# Reshaping a nanobody interface with a Salibacterium DUF2513 protein

The surface that the nanobody covered on its target, a DUF2513 domain-containing protein from Salibacterium, consisted of helical segments and adjoining loops. It was largely hydrophobic, with several glutamates and an arginine adding charge.

Target sequence: MNRELTRELLLLVDAVADGLLSFDLTEVTQIYLPDEDSATIDVHIDRIAESGLLQMKHDRVVGLSSAGREFLS

Starting nanobody sequence: QVQLVESGGGLVQPGGSLRLSCAASGFTFSILIMAWFRQAPGKEREGVSWLLTGPGSTTYVDSVKDRFTISRHNANNTVYLQMNMLKPEDTAIYYCAALAVTRRGGRRVPRWYWGQGTQVTVSS

In silico complex, binder last:
Amino acid sequence: MNRELTRELLLLVDAVADGLLSFDLTEVTQIYLPDEDSATIDVHIDRIAESGLLQMKHDRVVGLSSAGREFLS
Amino acid sequence: QVQLVESGGGLVQPGGSLRLSCAASGFTFSILIMAWFRQAPGKEREGVSWLLTGPGSTTYVDSVKDRFTISRHNANNTVYLQMNMLKPEDTAIYYCAALAVTRRGGRRVPRWYWGQGTQVTVSS
Repeated sequence: MNRELTRELLLLVDAVADGLLSFDLTEVTQIYLPDEDSATIDVHIDRIAESGLLQMKHDRVVGLSSAGREFLS
Repeated sequence: QVQLVESGGGLVQPGGSLRLSCAASGFTFSILIMAWFRQAPGKEREGVSWLLTGPGSTTYVDSVKDRFTISRHNANNTVYLQMNMLKPEDTAIYYCAALAVTRRGGRRVPRWYWGQGTQVTVSS
């Protein structure tokens, strides 16, 4: 269902992670999607992570996985 | 025309201070993050400090914590980096950058915009 929201979040992660070692993805996403509350954003980010679309390091998002990059193509 | 213009770089002795400024102009769309990056000779560019425009939260890479302070003057879209207790390891070209949202075919696209850089050299 929310393929467009997933695409927008992956584009945001890709852009932010392109040089920043640490960021609060919920806060950055809230500015990007101001009409969404933070709890809804957190649930969606968790679902994207559980689907294997994010690259993780020590429980932090550091970028897109190869599956996440393929989702954008 | 979108522009980011850095100033304030120079040569300073170890332990010294510099204040970098970045003036952002021409943005007709939302800026999400204002950031300072740096690139030392032979190294990859790295984020140094950044600020979220909404909540105002600031973040620093560990090597500059307690020495560098990022701040913003909202009225004129100017971002500063106060650099204290400078070390030779801080020698780099410092870039101002903005992550902003543009539109392409009706879709929102986040994209980094970059300044030209200002040299900081910390040497005896």

Residues were numbered sequentially along each chain, not by an antibody scheme. All structures and effects on binding were computed, not measured.

In the starting model, the binder's first two complementarity-determining loops, CDR1 and CDR2, met target residues between Val16 and Tyr32. CDR3 lay along the helix bearing Glu4 to Ala15 and also reached Leu20 and Tyr32. Each step made replacements in the template, the best design up to that point.

## Pro55Ser/Pro110Leu/Trp112Phe

Pro55Ser/Pro110Leu/Trp112Phe seemed to diminish predicted affinity greatly. In the template, binder Pro55 rested on target Glu27 and Ile31, and Pro110 nestled among target Leu11, Leu12, Ala15 and Tyr32. Binder Trp112 touched target Leu20 and hydrogen-bonded to the Ala15 backbone, which a phenylalanine side chain cannot do. The variant could not be placed reliably, leaving the cause unresolved, and was discarded.

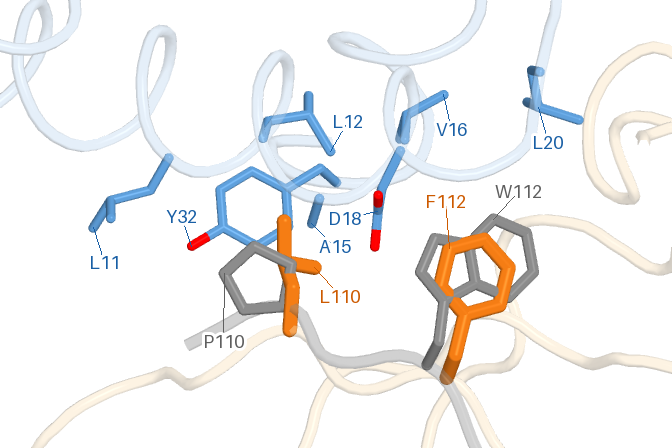
Pro110Leu and Trp112Phe near target Leu11, Ala15, Leu20 and Tyr32, with old side chains gray, new ones orange and target residues blue. In every panel, a dashed line is a polar contact in that particular model; the discussion ignores those that don't recur across predictions.

## Ile33Pro/Trp50Leu

The Ile33Pro/Trp50Leu variant's modelled grip was looser than before, and the template stood. Binder Ile33 had contacted target Val16, while Trp50 had covered target Leu20 and Ser22 and bonded to the latter's backbone. Leucine lacks the indole's hydrogen-bond donor, and proline might have distorted CDR1, but no dependable complex emerged to support either explanation.

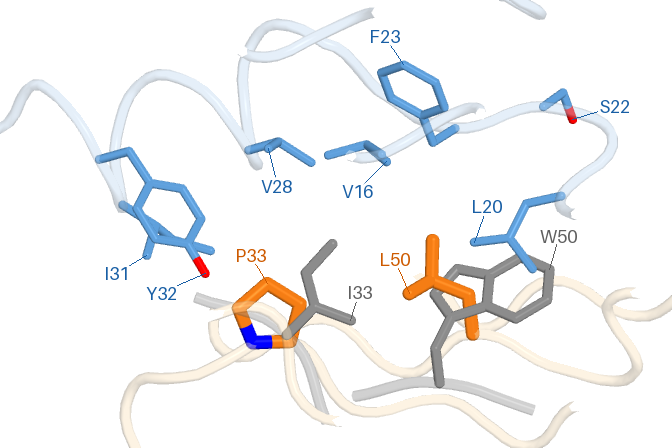
Trp50Leu and Ile33Pro beside target Val16, Leu20 and Ser22.

## Leu32Ile/Val109Trp

The Leu32Ile/Val109Trp variant outperformed the template in predicted binding and took its place. Binder Ile32 met target Ile31 and Tyr32, just as leucine had. In CDR3, Val109 had only grazed target Tyr32, whereas Trp109 lay against target Leu11, and binder Arg107 now leaned on target Arg7. Covering the leucine with a broad aromatic ring plausibly helped, although neither replacement was tested alone.

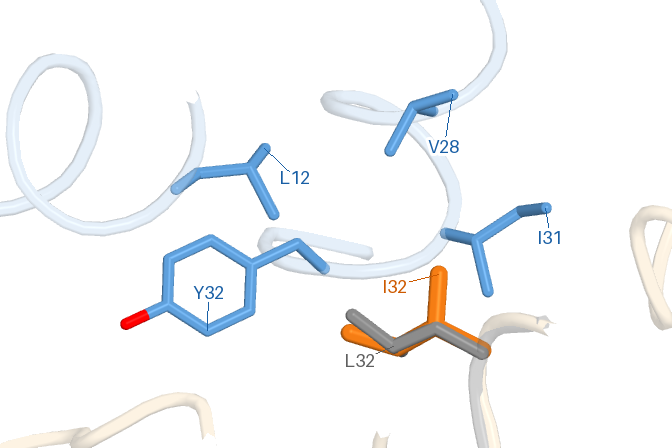
Leu32Ile beside target Ile31 and Tyr32.

## Ile33Ser/Trp50Ile/Ser57Pro

Ile33Ser/Trp50Ile/Ser57Pro was likely a major setback for computed binding and was dropped. The new CDR2 side chains could not reproduce the hydrogen bonds from Trp50 to the target's Ser22 backbone or from Ser57 to its Glu27. Serine also introduced polarity where binder Ile33 had brushed target Val16, Leu20 and Val28. Without a trustworthy bound arrangement, these explanations remained conjectures.

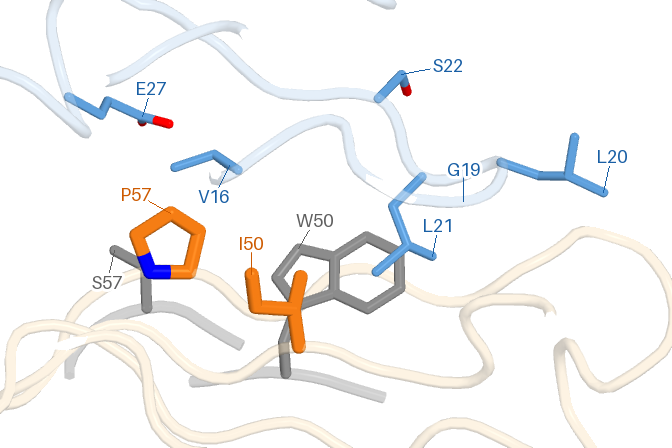
Trp50Ile and Ser57Pro with target Leu20, Ser22 and Glu27.

## Ile32Phe/Arg107Pro

The binder was changed by Ile32Phe/Arg107Pro, and severe impairment of predicted binding followed. Phe32 kept its predecessor's partners and added target Leu12, but Pro107 gave up the salt bridge to target Glu4 and the contact with Arg7. CDR2 also loosened, losing the Trp50 hydrogen bond and packing against target Glu27 and Val28, which suggested a wider shift. The template was retained.

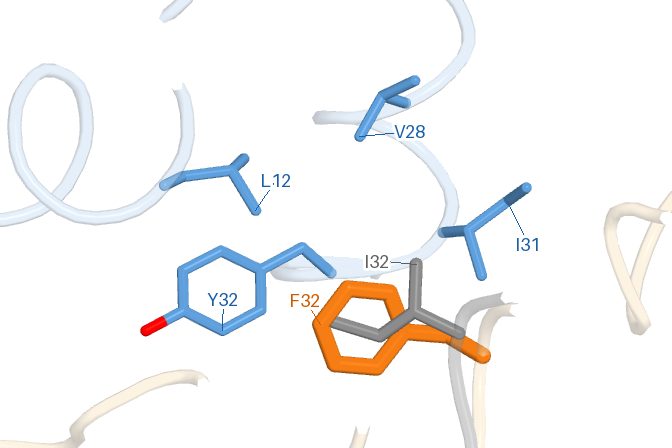
Ile32Phe among target Leu12, Ile31 and Tyr32.

## Ile32Phe/Trp50Leu

As for Ile32Phe/Trp50Leu, it hurt predicted binding badly and was rejected. Binder Phe32 still met target Ile31 and Tyr32. Leu50 retained target Leu20 but lost both packing and hydrogen bonding with Ser22. Leucine probably served this target loop poorly, though a cost from the bulkier Phe32 could not be excluded.

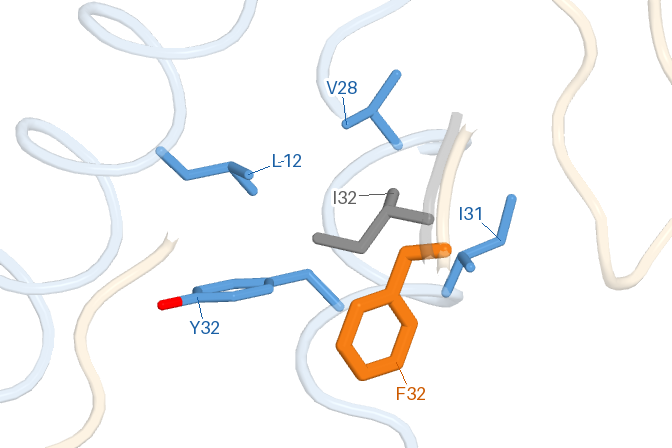
Ile32Phe with target Val28, Ile31 and Tyr32.

## Leu99Val/Pro110Val

Leu99Val/Pro110Val appeared to reduce computed affinity and was set aside. Binder Leu99 had skimmed target Leu12, Ala15 and Val16, of which valine reached only Val16, and Val110 lost proline's contacts with target Leu11 and Leu12. Binder Thr59 gained a hydrogen bond to target Arg60, but losses included the Arg107 salt bridge and a backbone bond between binder Gly47 and target Gly19. CDR3 apparently fitted the helix less closely.

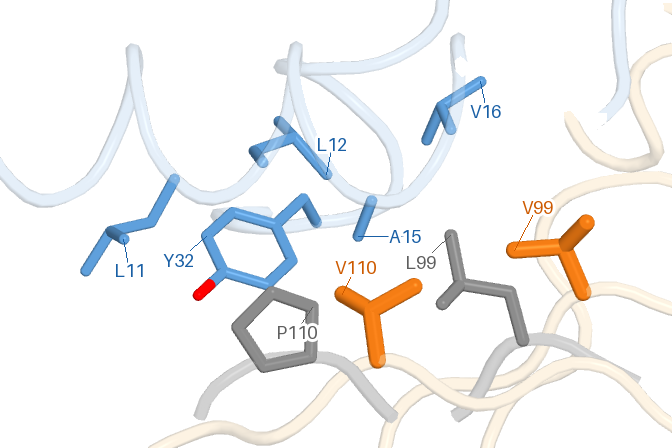
Pro110Val and Leu99Val near target Leu11, Leu12, Ala15 and Val16.

## Ile33Gly/Ser57Gln/Arg107Tyr

The Ile33Gly/Ser57Gln/Arg107Tyr variant's predicted hold was far looser than before, so the template remained. Gln57 preserved the hydrogen bond to target Glu27, and Tyr107 traded the salt bridge with target Glu4 for a hydrogen bond to Arg7. Gly33 lost isoleucine's light hydrophobic contacts, and binder Trp50 lost its hydrogen bond. Glycine may have left neighbouring residues unsupported, but its effect was not isolated.

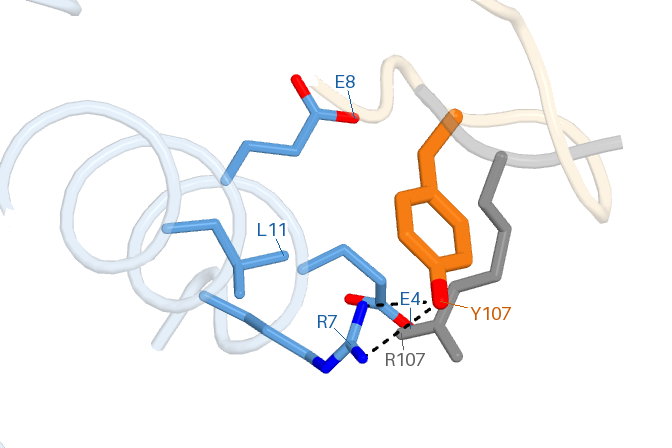
Arg107Tyr beside target Glu4, Arg7 and Glu8.

## Ile33Val/Arg107Val

The Ile33Val/Arg107Val variant underperformed the template in modelled binding and was not kept. Val33 retained only a faint contact with target Leu20, and Val107 engaged neither target Glu4 nor Arg7. Although binder Leu99 settled against target Val16, binder Phe37, Gly47 and Trp50 lost interactions with the target's Gly19 to Ser22 stretch. The shorter side chains perhaps altered how the nanobody sat.

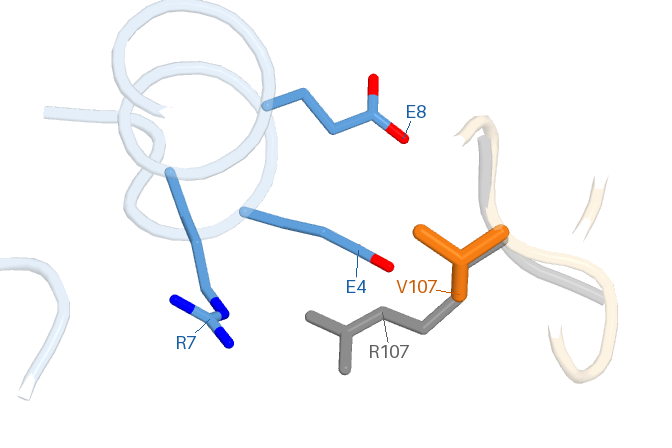
Arg107Val near target Glu4, Arg7 and Glu8.

## Arg107Lys/Pro110Ala

Arg107Lys/Pro110Ala was likely neutral for predicted binding, and the template was unchanged. Lys107 made no persistent contact, and Ala110 kept only target Tyr32. Binder Leu99 gained packing against target Val16 and Arg108 a backbone hydrogen bond to target Tyr32, while binder Phe37, Gly47 and Trp50 suffered the same losses as in the preceding step. The contacts did not explain this tolerance.

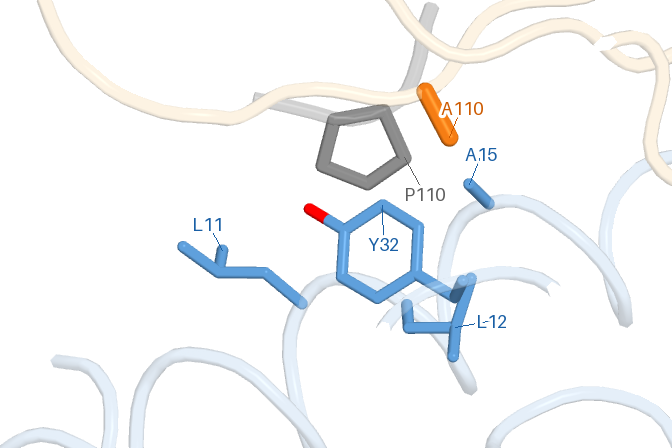
Pro110Ala among target Leu11, Leu12, Ala15 and Tyr32.

## Arg107Ser/Pro110Ile

Introducing Arg107Ser/Pro110Ile brought a large impairment of computed binding, and the variant was discarded. Ser107 lost arginine's contacts. Ile110 retained target Leu12, Ala15 and Tyr32, but neither it nor binder Trp109 now rested on target Leu11. The branched side chain may have displaced this part of CDR3 in the presence of Ser107.

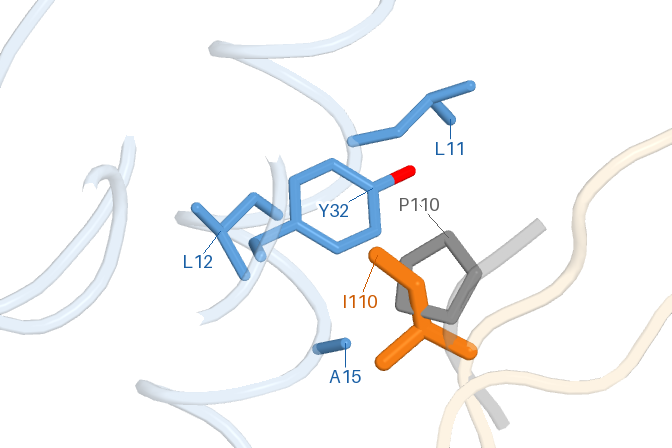
Pro110Ile with target Leu11, Leu12, Ala15 and Tyr32.

## Leu52Thr/Thr59Ser

Leu52Thr/Thr59Ser, for its part, helped predicted binding and was carried forward. In CDR2, Leu52 had lain against target Glu27, Val28 and Ile31. Threonine relinquished Val28, which binder Ile33 took up, and added a hydrogen bond to Glu27. Binder position 59 remained at the fringe of target Ser22. Threonine's hydroxyl and methyl groups plausibly suited this boundary between charged and hydrophobic surface, although Ser59 may have contributed.

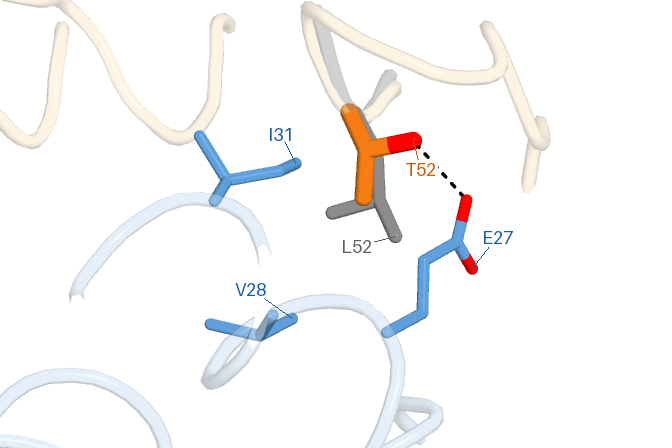
Leu52Thr beside target Glu27, Val28 and Ile31.

## Gly56Arg/Trp109Phe

Gly56Arg/Trp109Phe seemed to leave predicted affinity intact and was not adopted. Despite its positive charge, Arg56 in CDR2 only grazed target Glu27, as glycine had, and binder Pro55 slipped off that glutamate. Phe109 maintained the contact with target Leu11, suggesting that a smaller aromatic ring sufficed.

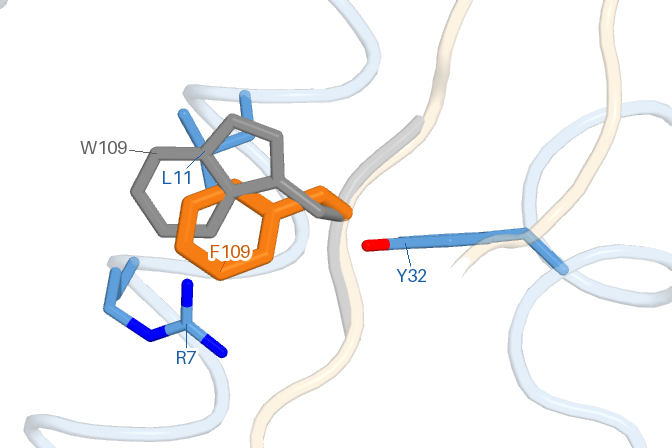
Trp109Phe near target Arg7, Leu11 and Tyr32.

## Gly54Thr/Arg107Glu/Pro110Ile

The Gly54Thr/Arg107Glu/Pro110Ile variant's computed grip was looser than before, and the template stood. Thr54 in CDR2 drew closer to target Ile31, and this time Ile110 kept all of proline's partners. Glu107, however, lost the salt bridge and may have been repelled by target Glu4 and Glu8. Binder Ile33, Trp50 and Pro55 also shed some packing, so no single cause was established.

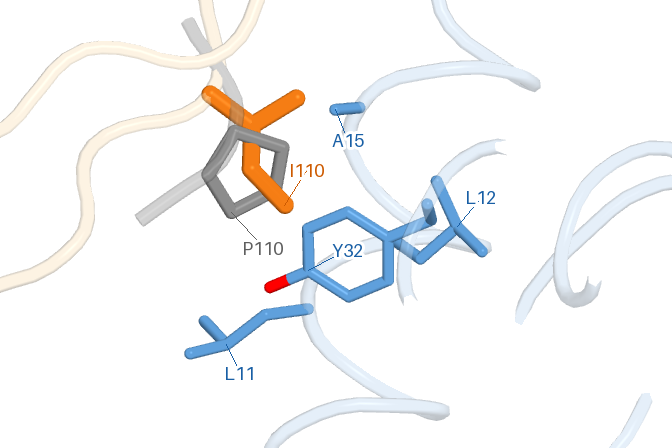
Pro110Ile beside target Leu11, Leu12, Ala15 and Tyr32.

## Trp50Tyr/Ser59Asp/Arg107Lys

The Trp50Tyr/Ser59Asp/Arg107Lys variant fell short of the template in predicted binding and was dropped. Tyr50 preserved tryptophan's interactions and added target Phe23, Asp59 stayed marginal to target Ser22, and Lys107 kept the salt bridge to target Glu4. Binder Val61 even gained contact with target Leu21. These contacts left the decline unexplained.

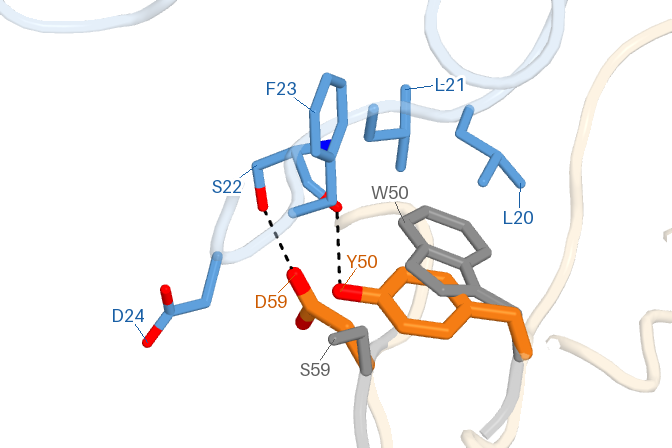
Trp50Tyr and Ser59Asp along target Leu20 to Asp24.

## Val101Ala/Arg103Tyr/Arg104Glu

Val101Ala/Arg103Tyr/Arg104Glu was likely an improvement in modelled binding and was kept. In CDR3, Ala101 met target Tyr32 as valine had, while positions 103 and 104 had no lasting target contact before or after. Binder Arg108 gained a hydrogen bond to the target's Tyr32 backbone, and Gly47 lost its bond to target Gly19. The benefit was possibly indirect, arising from the shape or reduced positive charge of this arginine-rich loop.

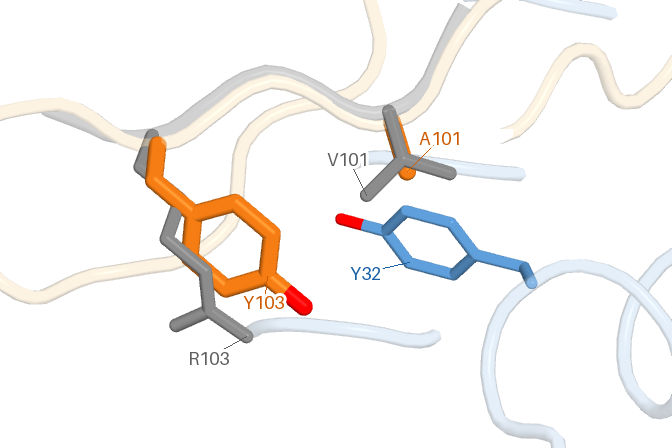
Val101Ala and Arg103Tyr with target Tyr32.

## The resulting design and the target's preferences

The best design combined Leu32Ile/Val109Trp, Leu52Thr/Thr59Ser and Val101Ala/Arg103Tyr/Arg104Glu. It was predicted to bind far better than the starting nanobody, through a confidently modelled interface.

Final sequence: QVQLVESGGGLVQPGGSLRLSCAASGFTFSIIIMAWFRQAPGKEREGVSWLTTGPGSTSYVDSVKDRFTISRHNANNTVYLQMNMLKPEDTAIYYCAALAATYEGGRRWPRWYWGQGTQVTVSS

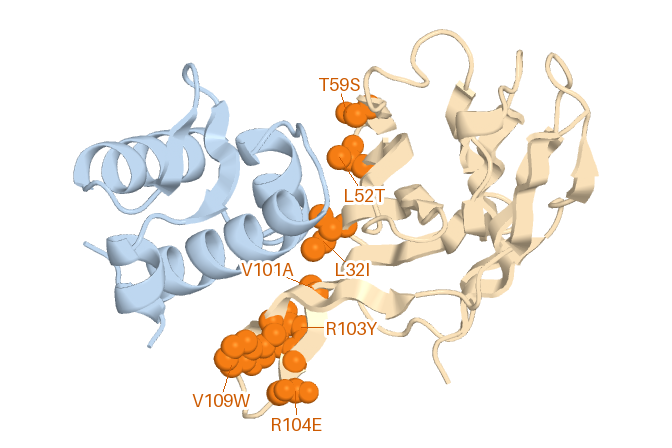
The final complex, with the target pale blue, the binder pale orange and side chains differing from the start as orange spheres.

The predictions favored hydrophobic cover for the target's helices. Binder Ile32 lay against target Ile31 and Tyr32, Ile33 against target Val16, Leu20 and Val28, an aromatic residue at 109 against target Leu11, and Pro110 among target Leu11, Leu12, Ala15 and Tyr32. Binder Phe37, Trp50 and Trp112 gathered around target Leu20, with the tryptophans also hydrogen-bonding to the target backbone.

At the acidic sites, the favored design offered the small hydroxyl side chains of Thr52 and Ser57 to target Glu27, and Arg107 and Arg108 to target Glu4 and Glu8, respectively.

The predictions disfavored every combination that replaced binder Trp50 or Ile33, put phenylalanine at 32, removed the positive charge at 107, or put leucine, valine or isoleucine at 110. Because replacements always came in groups, these remained inferences about individual positions, and added contacts alone did not guarantee better predicted binding.